Designing a minibinder for an EthD domain-containing protein

The target is an EthD domain-containing protein from Sphingomonadaceae.

Target sequence: MVKLIFMLKRRSGMSPADFRRHYEQSHVPLTLRHVGHLLKGYRRNYPQSALFNPSGRQVHLRTSDIEYDAIAEMWLENESDLAEMNRIFNDPEINPLFTADEAEFLEREQTLMIVSEELA

Starting minibinder: NVHIYNFITEDGEFLQLELSEEDARKFWEIMDEVHEESGGDVDEIVEELEEIVENPPPDASPEVKAALALALENYRFIKKL

The two are predicted to dock like this:
């Protein structure tokens, strides 16, 4: 099982509500259409609150203090499926669809993609 | 059309590369053939890309050559998973 984690930051000037709406109503369906057959799971997490607890004193991070607006998780069965996903995203008929949609709602240069070993 | 590619380097760093329409189609031509010939086997993809990066097609632009080098690093990273 290969796990991908995406840390997404909304485009400057966009509200969190508009970001979530665009992501769920446009980008997620686009993703499922083209690579959904490779995904064993796909989850989106929208941070509600965070706790920062420095030594000896609690400092609560408010939603506005959280650097990312969404945390997405994808599971693929193996490295061959990840390679196939790369192939799909390299297609010049598909790649610009994602690039254009992401320009509507993401601060692309501040987005993180994490390939993770997941232990249970 | 804007073509942006995301690569994970062999050391796990995230890099982005923008390609023109012409370069994107050339890059895909090469990579699609690599995937076809390898049957999607990551070890074989790496081996084929090593040959291609060492001896790139003479009509590959500098930008396509850079993308191929990053693709090789990306598949070397995937191979280690």
């Amino acid at each position: 099982m290969v796990k991908l984690i995406f840390m997404l930051k909304r485009r400057s000037g966009m509200s969190p509500a508009d970001f979530r709406r665009h992501y769920e109503q446009s980008h997620v369906p686009l993703t499922l259409r083209h690579v959904g057959h490779l995904l064993k799971g796909y989850r989106r997490n929208y941070p509600q609150s965070a706790l920062f607890n420095p030594s000896g004193r609690q400092v609560h991070l408010r939603t506005s203090d959280i650097e990312y607006d969404a945390i997405a998780e994808m599971w693929l069965e193996n490295e061959s499926d990840l390679a196939e996903m790369n192939r799909i995203f390299n297609d010049p008929e598909i790649n610009p669809l994602f690039t254009a949609d992401e320009a509507e709602f993401l601060e692309r240069e501040q987005t993180l993609m994490i390939v993770s070993e997941e232990l249970a | 059309n804007v073509h942006i590619y995301n690569f994970i380097t062999e050391d796990g760093e995230f890099l982005q590369l923008e390609l023109s329409e012409e370069d994107a189609r050339k890059f895909w031509e090469i990579m699609d053939e690599v995937h076809e010939e390898s049957g999607g086997d990551v070890d074989e993809i790496v081996e084929e890309l090593e040959e291609i990066v060492e001896n790139p097609p003479p009509d590959a632009s500098p930008e396509v050559k850079a993308a191929l080098a990053l693709a090789l690093e990306n598949y070397r990273f995937i191979k280690k998973l």

All structures and binding changes described here are computed predictions, not experimental observations.

The first variant makes two edits in the binder, H to V at position 3 and N to T at position 74, which are expected to lower affinity for the target. In the parent sequence, H3 on the first strand rests against target P92 and P96, while N74 on the third helix only grazes target N86. The variant cannot be placed reliably on the target. Valine may cover the prolines less well than a flat ring does, but the two edits cannot be separated. Neither is kept.

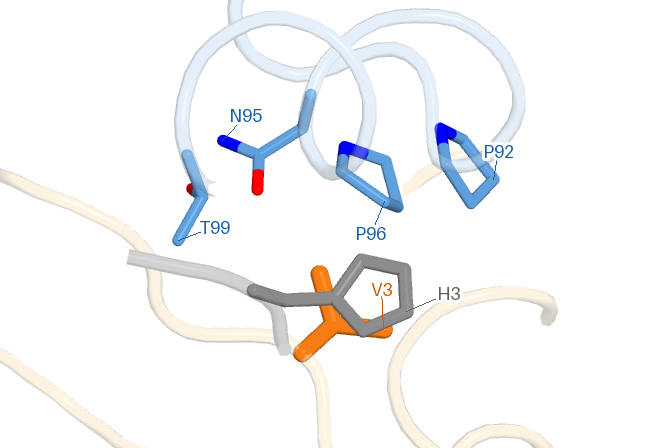
H to V at position 3 with target P92, N95, P96 and T99, showing the old side chain in gray, the new one in orange and target residues in blue. Only one of the repeated predictions is pictured each time, with dashes for its possible hydrogen bonds; a bond that most other predictions lack is treated as absent in the text.

With M to Y at position 31 and H to E at position 35, predicted affinity probably sinks below that of the parent sequence. Both sites are on the binder's first helix, where M31 brushes target N90 and H35 lies against target A83 and R87. A glutamate near an arginine could form a salt bridge, but no trustworthy complex emerges to show one or to explain the loss.

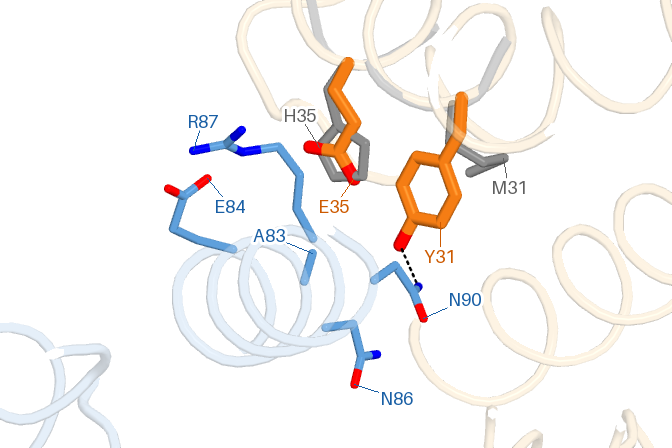
M to Y at position 31 and H to E at position 35, with target A83, E84, N86, R87 and N90.

With H to I at position 3 and Q to E at position 16, the modelled complex seems more loosely bound. On the binder's second strand, position 16 trades packing against target R108 for a salt bridge to it. Position 3 leaves the two prolines to touch target T99 and make a backbone hydrogen bond to target N95. Binder N1, V2 and I4 all lose packing on that same target helix, which may outweigh the salt bridge and new hydrogen bonds to target N86.

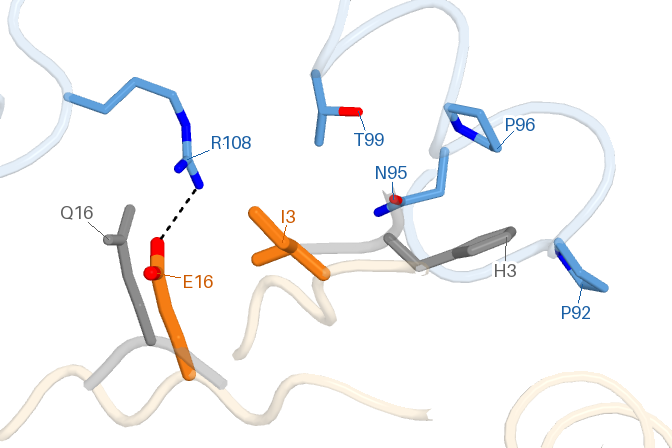
H to I at position 3 and Q to E at position 16, with target P92, N95, P96, T99 and R108.

The variant with H to F at position 35 and F to M at position 77 is predicted to bind more strongly than the parent sequence. The partners stay the same: F35 meets target A83 and R87, and M77, on the third helix, meets target V115. Phenylalanine may suit alanine's methyl group and arginine's hydrocarbon stem better than polar histidine does, though flexible methionine could also contribute. Both edits enter the parent sequence.

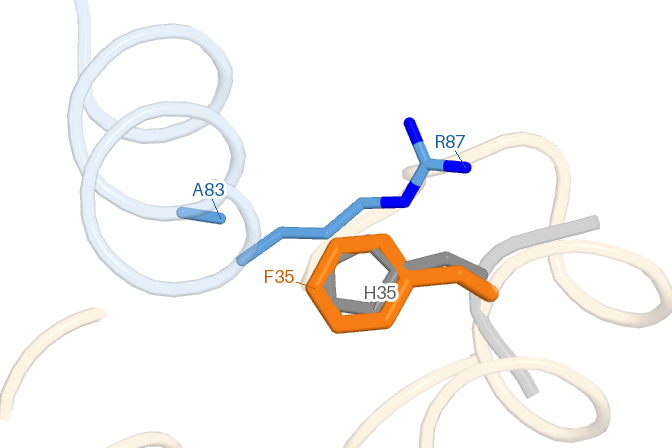
H to F at position 35, with target A83 and R87.

Next come I to T at position 4 and F to H at position 35; relative to the parent sequence, predicted binding deteriorates sharply. Binder I4, on the first strand, makes backbone hydrogen bonds to target N95 and T99 and leans on target T99 and R108. The variant's placement is uncertain. Both edits put a more polar side chain at a packing site, plausibly weakening two patches at once.

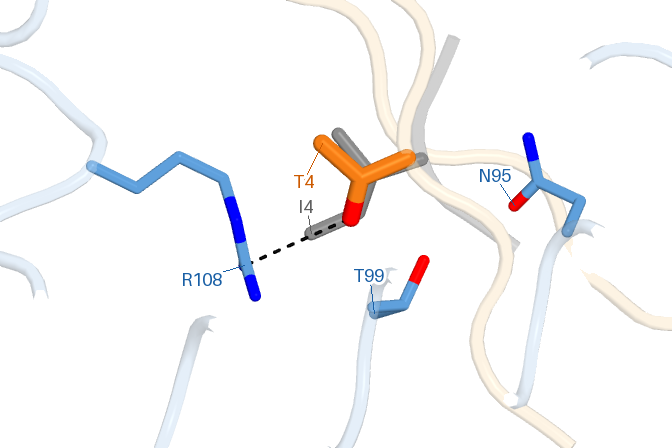
I to T at position 4, with target N95, T99 and R108.

If F to P at position 14 is engineered into the binder, the target is expected to find it a much looser partner. Binder F14 sits on the second strand against target M113. Proline removes the aromatic ring and a backbone NH, and it fits most strands poorly. Both the contact and the strand may suffer, although there is no dependable structure to check.

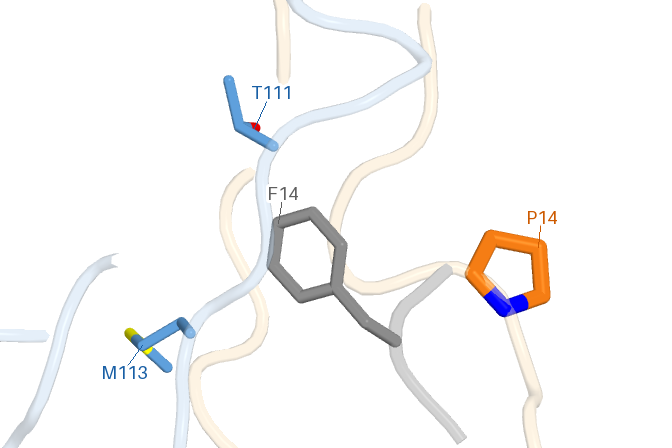
F to P at position 14, overlaid on the parent's pose, with target T111 and M113.

Together, Q to L at position 16 and F to K at position 27 are expected to lower affinity greatly. In the parent, Q16 lies along target R108, and F27 on the first helix touches target N90. No clear binding arrangement is found for the variant. Leucine removes a polar group beside the arginine and lysine puts a charge where a hydrophobic ring sat, so either could be costly.

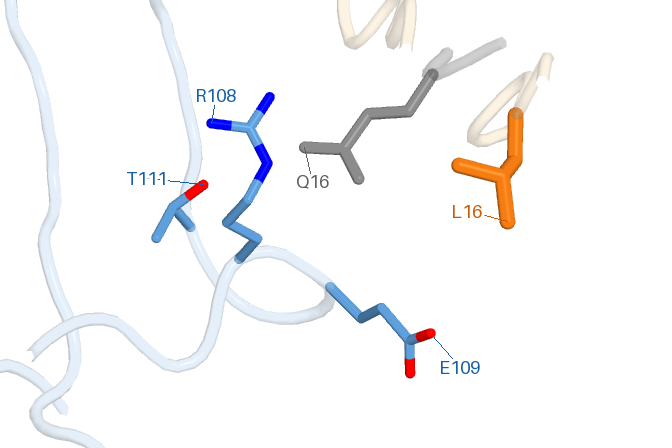
Q to L at position 16, overlaid on the parent's pose, with target R108, E109 and T111.

For R to I at position 25 and F to L at position 35, computed affinity probably falls far below that of the parent sequence. Binder R25, on the first helix, contacts target P92 and forms a salt bridge with target E93, which isoleucine cannot do. Leucine keeps position 35 hydrophobic but offers no flat face to target R87. These are only possible causes, since the new contacts cannot be assigned.

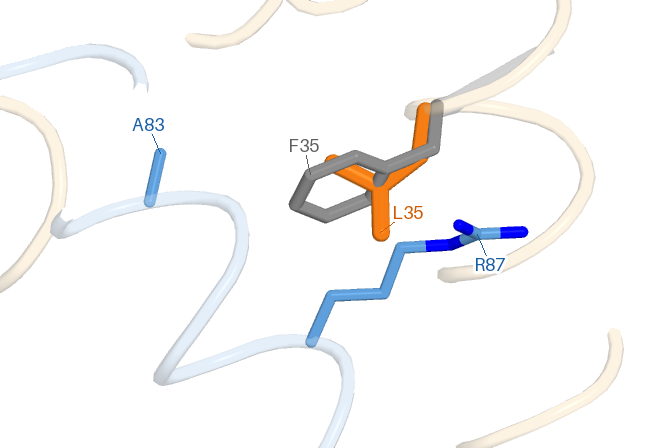
F to L at position 35, overlaid on the parent's pose, with target A83 and R87.

With D to E at position 32, the modelled complex seems much more tightly bound. Binder D32, on the first helix, pairs with target R87 in the starting design but has no stable target contact in the current parent. E32 both packs against R87 and forms a salt bridge with it, while binder W28 gives up its contact there. The extra methylene probably lets the same charge reach its partner comfortably. This edit joins the parent sequence.

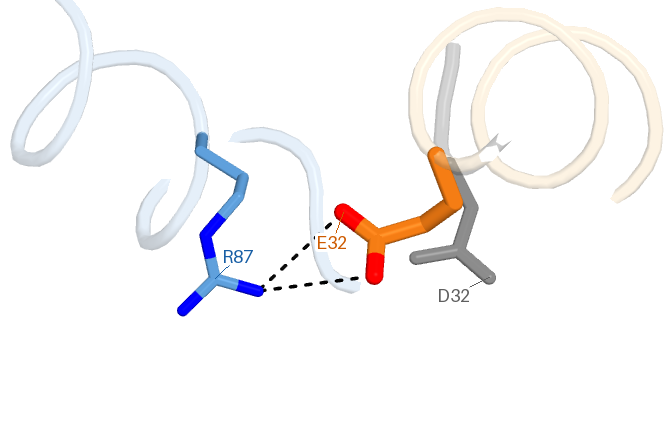
D to E at position 32, with target R87.

The variant with F to I at position 14 and V to L at position 42 seems, in the prediction, to bind far less strongly than the parent sequence. On the second helix, L42 keeps valine's contact with target E79 and adds target A83. However, I14 no longer holds target M113, and binder I8, Q16 and E32 lose packing on target V115, R108 and R87, respectively. The gains, including hydrogen bonds to target N86 and N90, apparently cannot compensate.

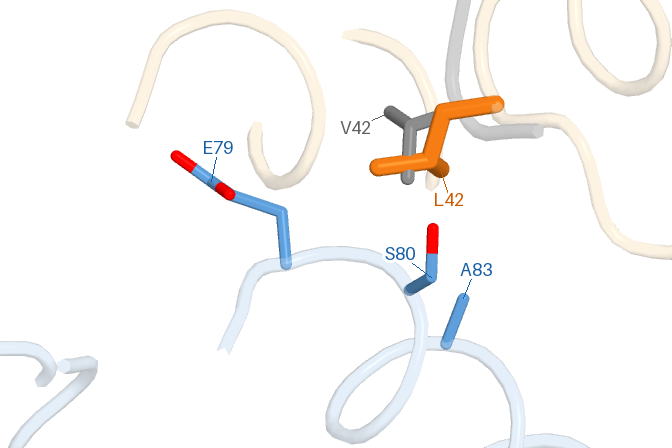
V to L at position 42, with target E79, S80 and A83.

For I to H at position 4, predicted binding deteriorates relative to the parent sequence. H4 retains packing on target T99 and R108 and the backbone hydrogen bond to target N95, and adds one to T99. Other hydrogen bonds appear too, but binder V2 and Y5 lose packing on target T99 and N95, respectively. A snug hydrophobic fit may matter more here than extra hydrogen bonds.

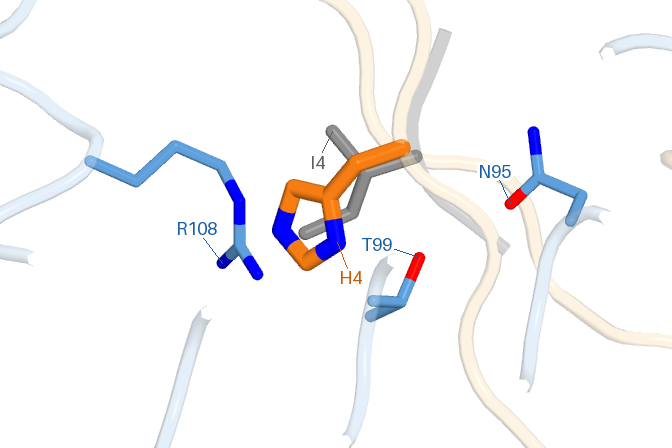
I to H at position 4, with target N95, T99 and R108.

If V to Q at position 2 and Y to Q at position 75 are built into the binder, it is predicted to become a much looser partner. Binder V2, in the opening loop, packs against target T99 and makes a backbone hydrogen bond to it, while Y75 on the third helix covers target A83. Both glutamines merely skim the target. Flexible polar side chains seem poor substitutes at these small packing sites, though each edit's share is unknown.

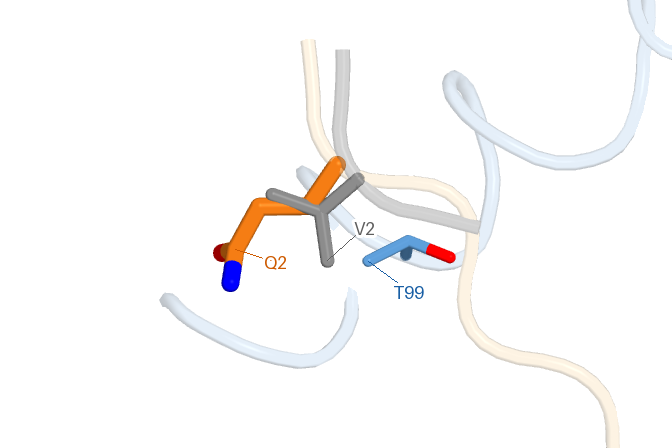
V to Q at binder position 2, with target T99.

The edits M to S at position 31 and G to K at position 40 are expected to lower affinity substantially. Binder M31 and the loop residue G40 make only glancing contact with target N90 and S80, respectively, and neither replacement finds a lasting partner. Nearby, binder E32 loses its packing and salt bridge with target R87, and binder F35 loses target A83. The damage may be indirect, since serine supports a helix less well and glycine allows turns that lysine resists.

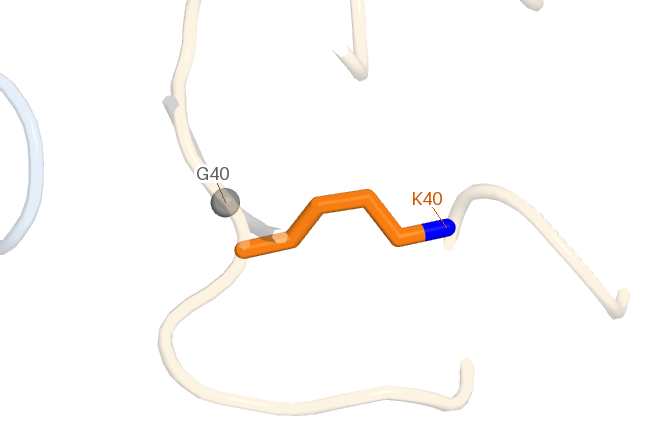
G to K at position 40, with no target residue near enough to be drawn.

With Q to T at position 16, predicted affinity probably drops far below that of the parent sequence. The shorter threonine hardly reaches target R108, where glutamine packs. Binder E32 also loses its hold on target R87, despite gains along the third helix. Lost reach is a plausible local cause, but the contacts do not explain the more distant change.

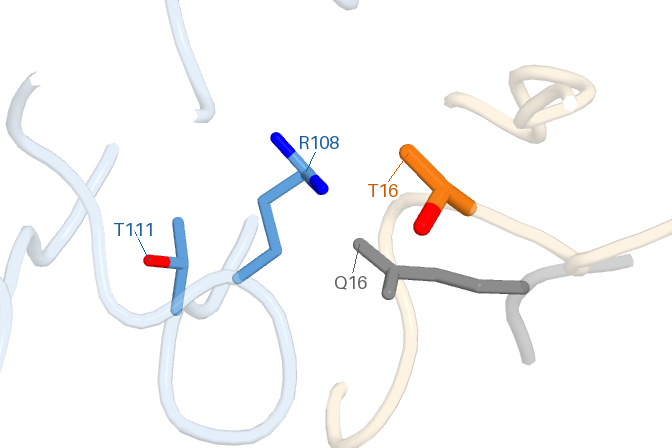
Q to T at position 16, with target R108 and T111.

With H to Y at position 3 and W to Y at position 28, the computed complex seems more tightly bound. Y3 keeps the contacts with target P92 and P96, and Y28 on the first helix keeps those with target N90, D91 and P92. Binder F14 also gains target T111. Tyrosine rings stack well on proline, which may explain the gain, although neither edit is tested alone. Both pass into the parent sequence.

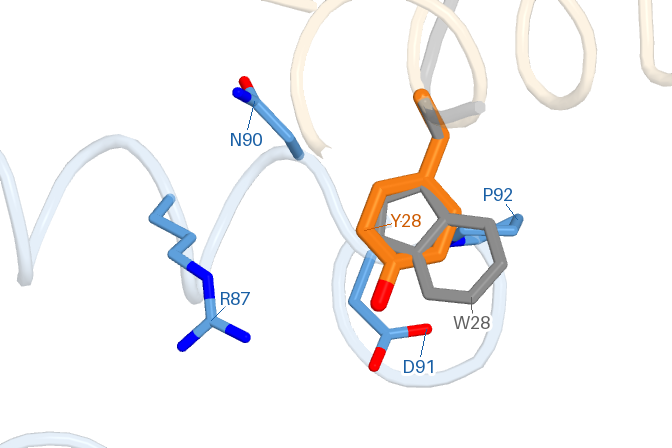
W to Y at position 28, with target R87, N90, D91 and P92.

The variant with F to Y at position 14 and Q to Y at position 16 is predicted to bind far less strongly than the parent sequence. Y16 stays against target R108 and adds a hydrogen bond to target E102, but Y14 loses phenylalanine's contacts with target T111, L112 and M113. Binder V2 also loses its hydrogen bond to target T99, and binder E32 its packing on target R87. The site around position 14 may have no room for a hydroxyl, though the bulk of Y16 could also shift the binder. The edits are discarded.

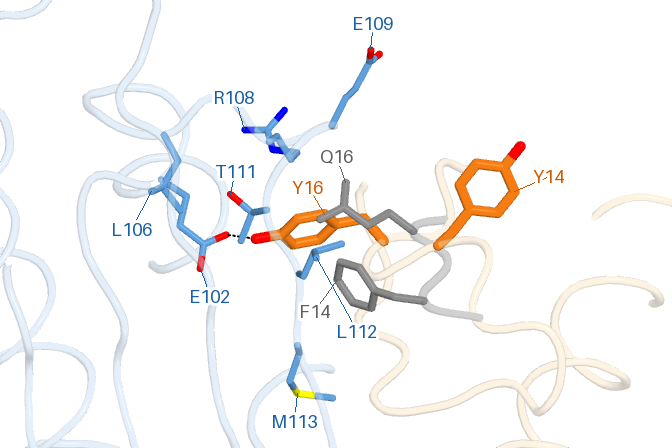
F to Y at position 14 and Q to Y at position 16, with target E102, L106, R108, E109, T111, L112 and M113.

The best design overall carries H to Y at position 3, W to Y at position 28, D to E at position 32, H to F at position 35 and F to M at position 77. It is predicted to bind far more strongly than the starting design, and its interface is modelled with confidence.

Final sequence: NVYIYNFITEDGEFLQLELSEEDARKFYEIMEEVFEESGGDVDEIVEELEEIVENPPPDASPEVKAALALALENYRMIKKL

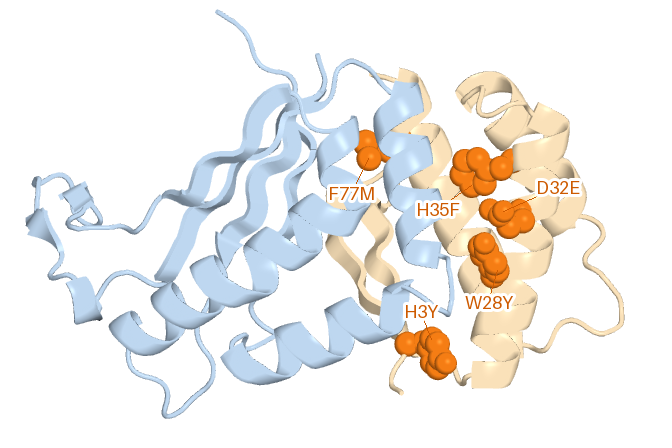
The whole final complex, with the target in pale blue, the binder in pale orange and side chains that differ from the start as orange spheres.

Against this target, the predictions favor broad hydrophobic and aromatic packing supported by well-placed charges. The clearest single gain is glutamate at binder position 32, apparently long enough to pair with target R87. Beside it, phenylalanine is favored at position 35 over target A83 and R87, and tyrosines at positions 3 and 28 around target P92. Those preferences, like methionine at position 77 against target V115, rest on paired edits.

On the binder's strands, the predictions favor keeping isoleucine at position 4 against target T99 and R108, phenylalanine at position 14 against target T111 to M113, and glutamine at position 16 along target R108. Every variant that replaces one of these fares worse. Binder V2, R25 and Y75 also appear worth keeping, as do M31 and G40, although each is changed only alongside another edit.

The predictions argue against proline in the second strand, against shortening position 16, and generally against swapping hydrophobic packing residues for strongly polar ones. They also caution against accepting an edit just because it adds a hydrogen bond or salt bridge, since the packing around it may be lost in exchange.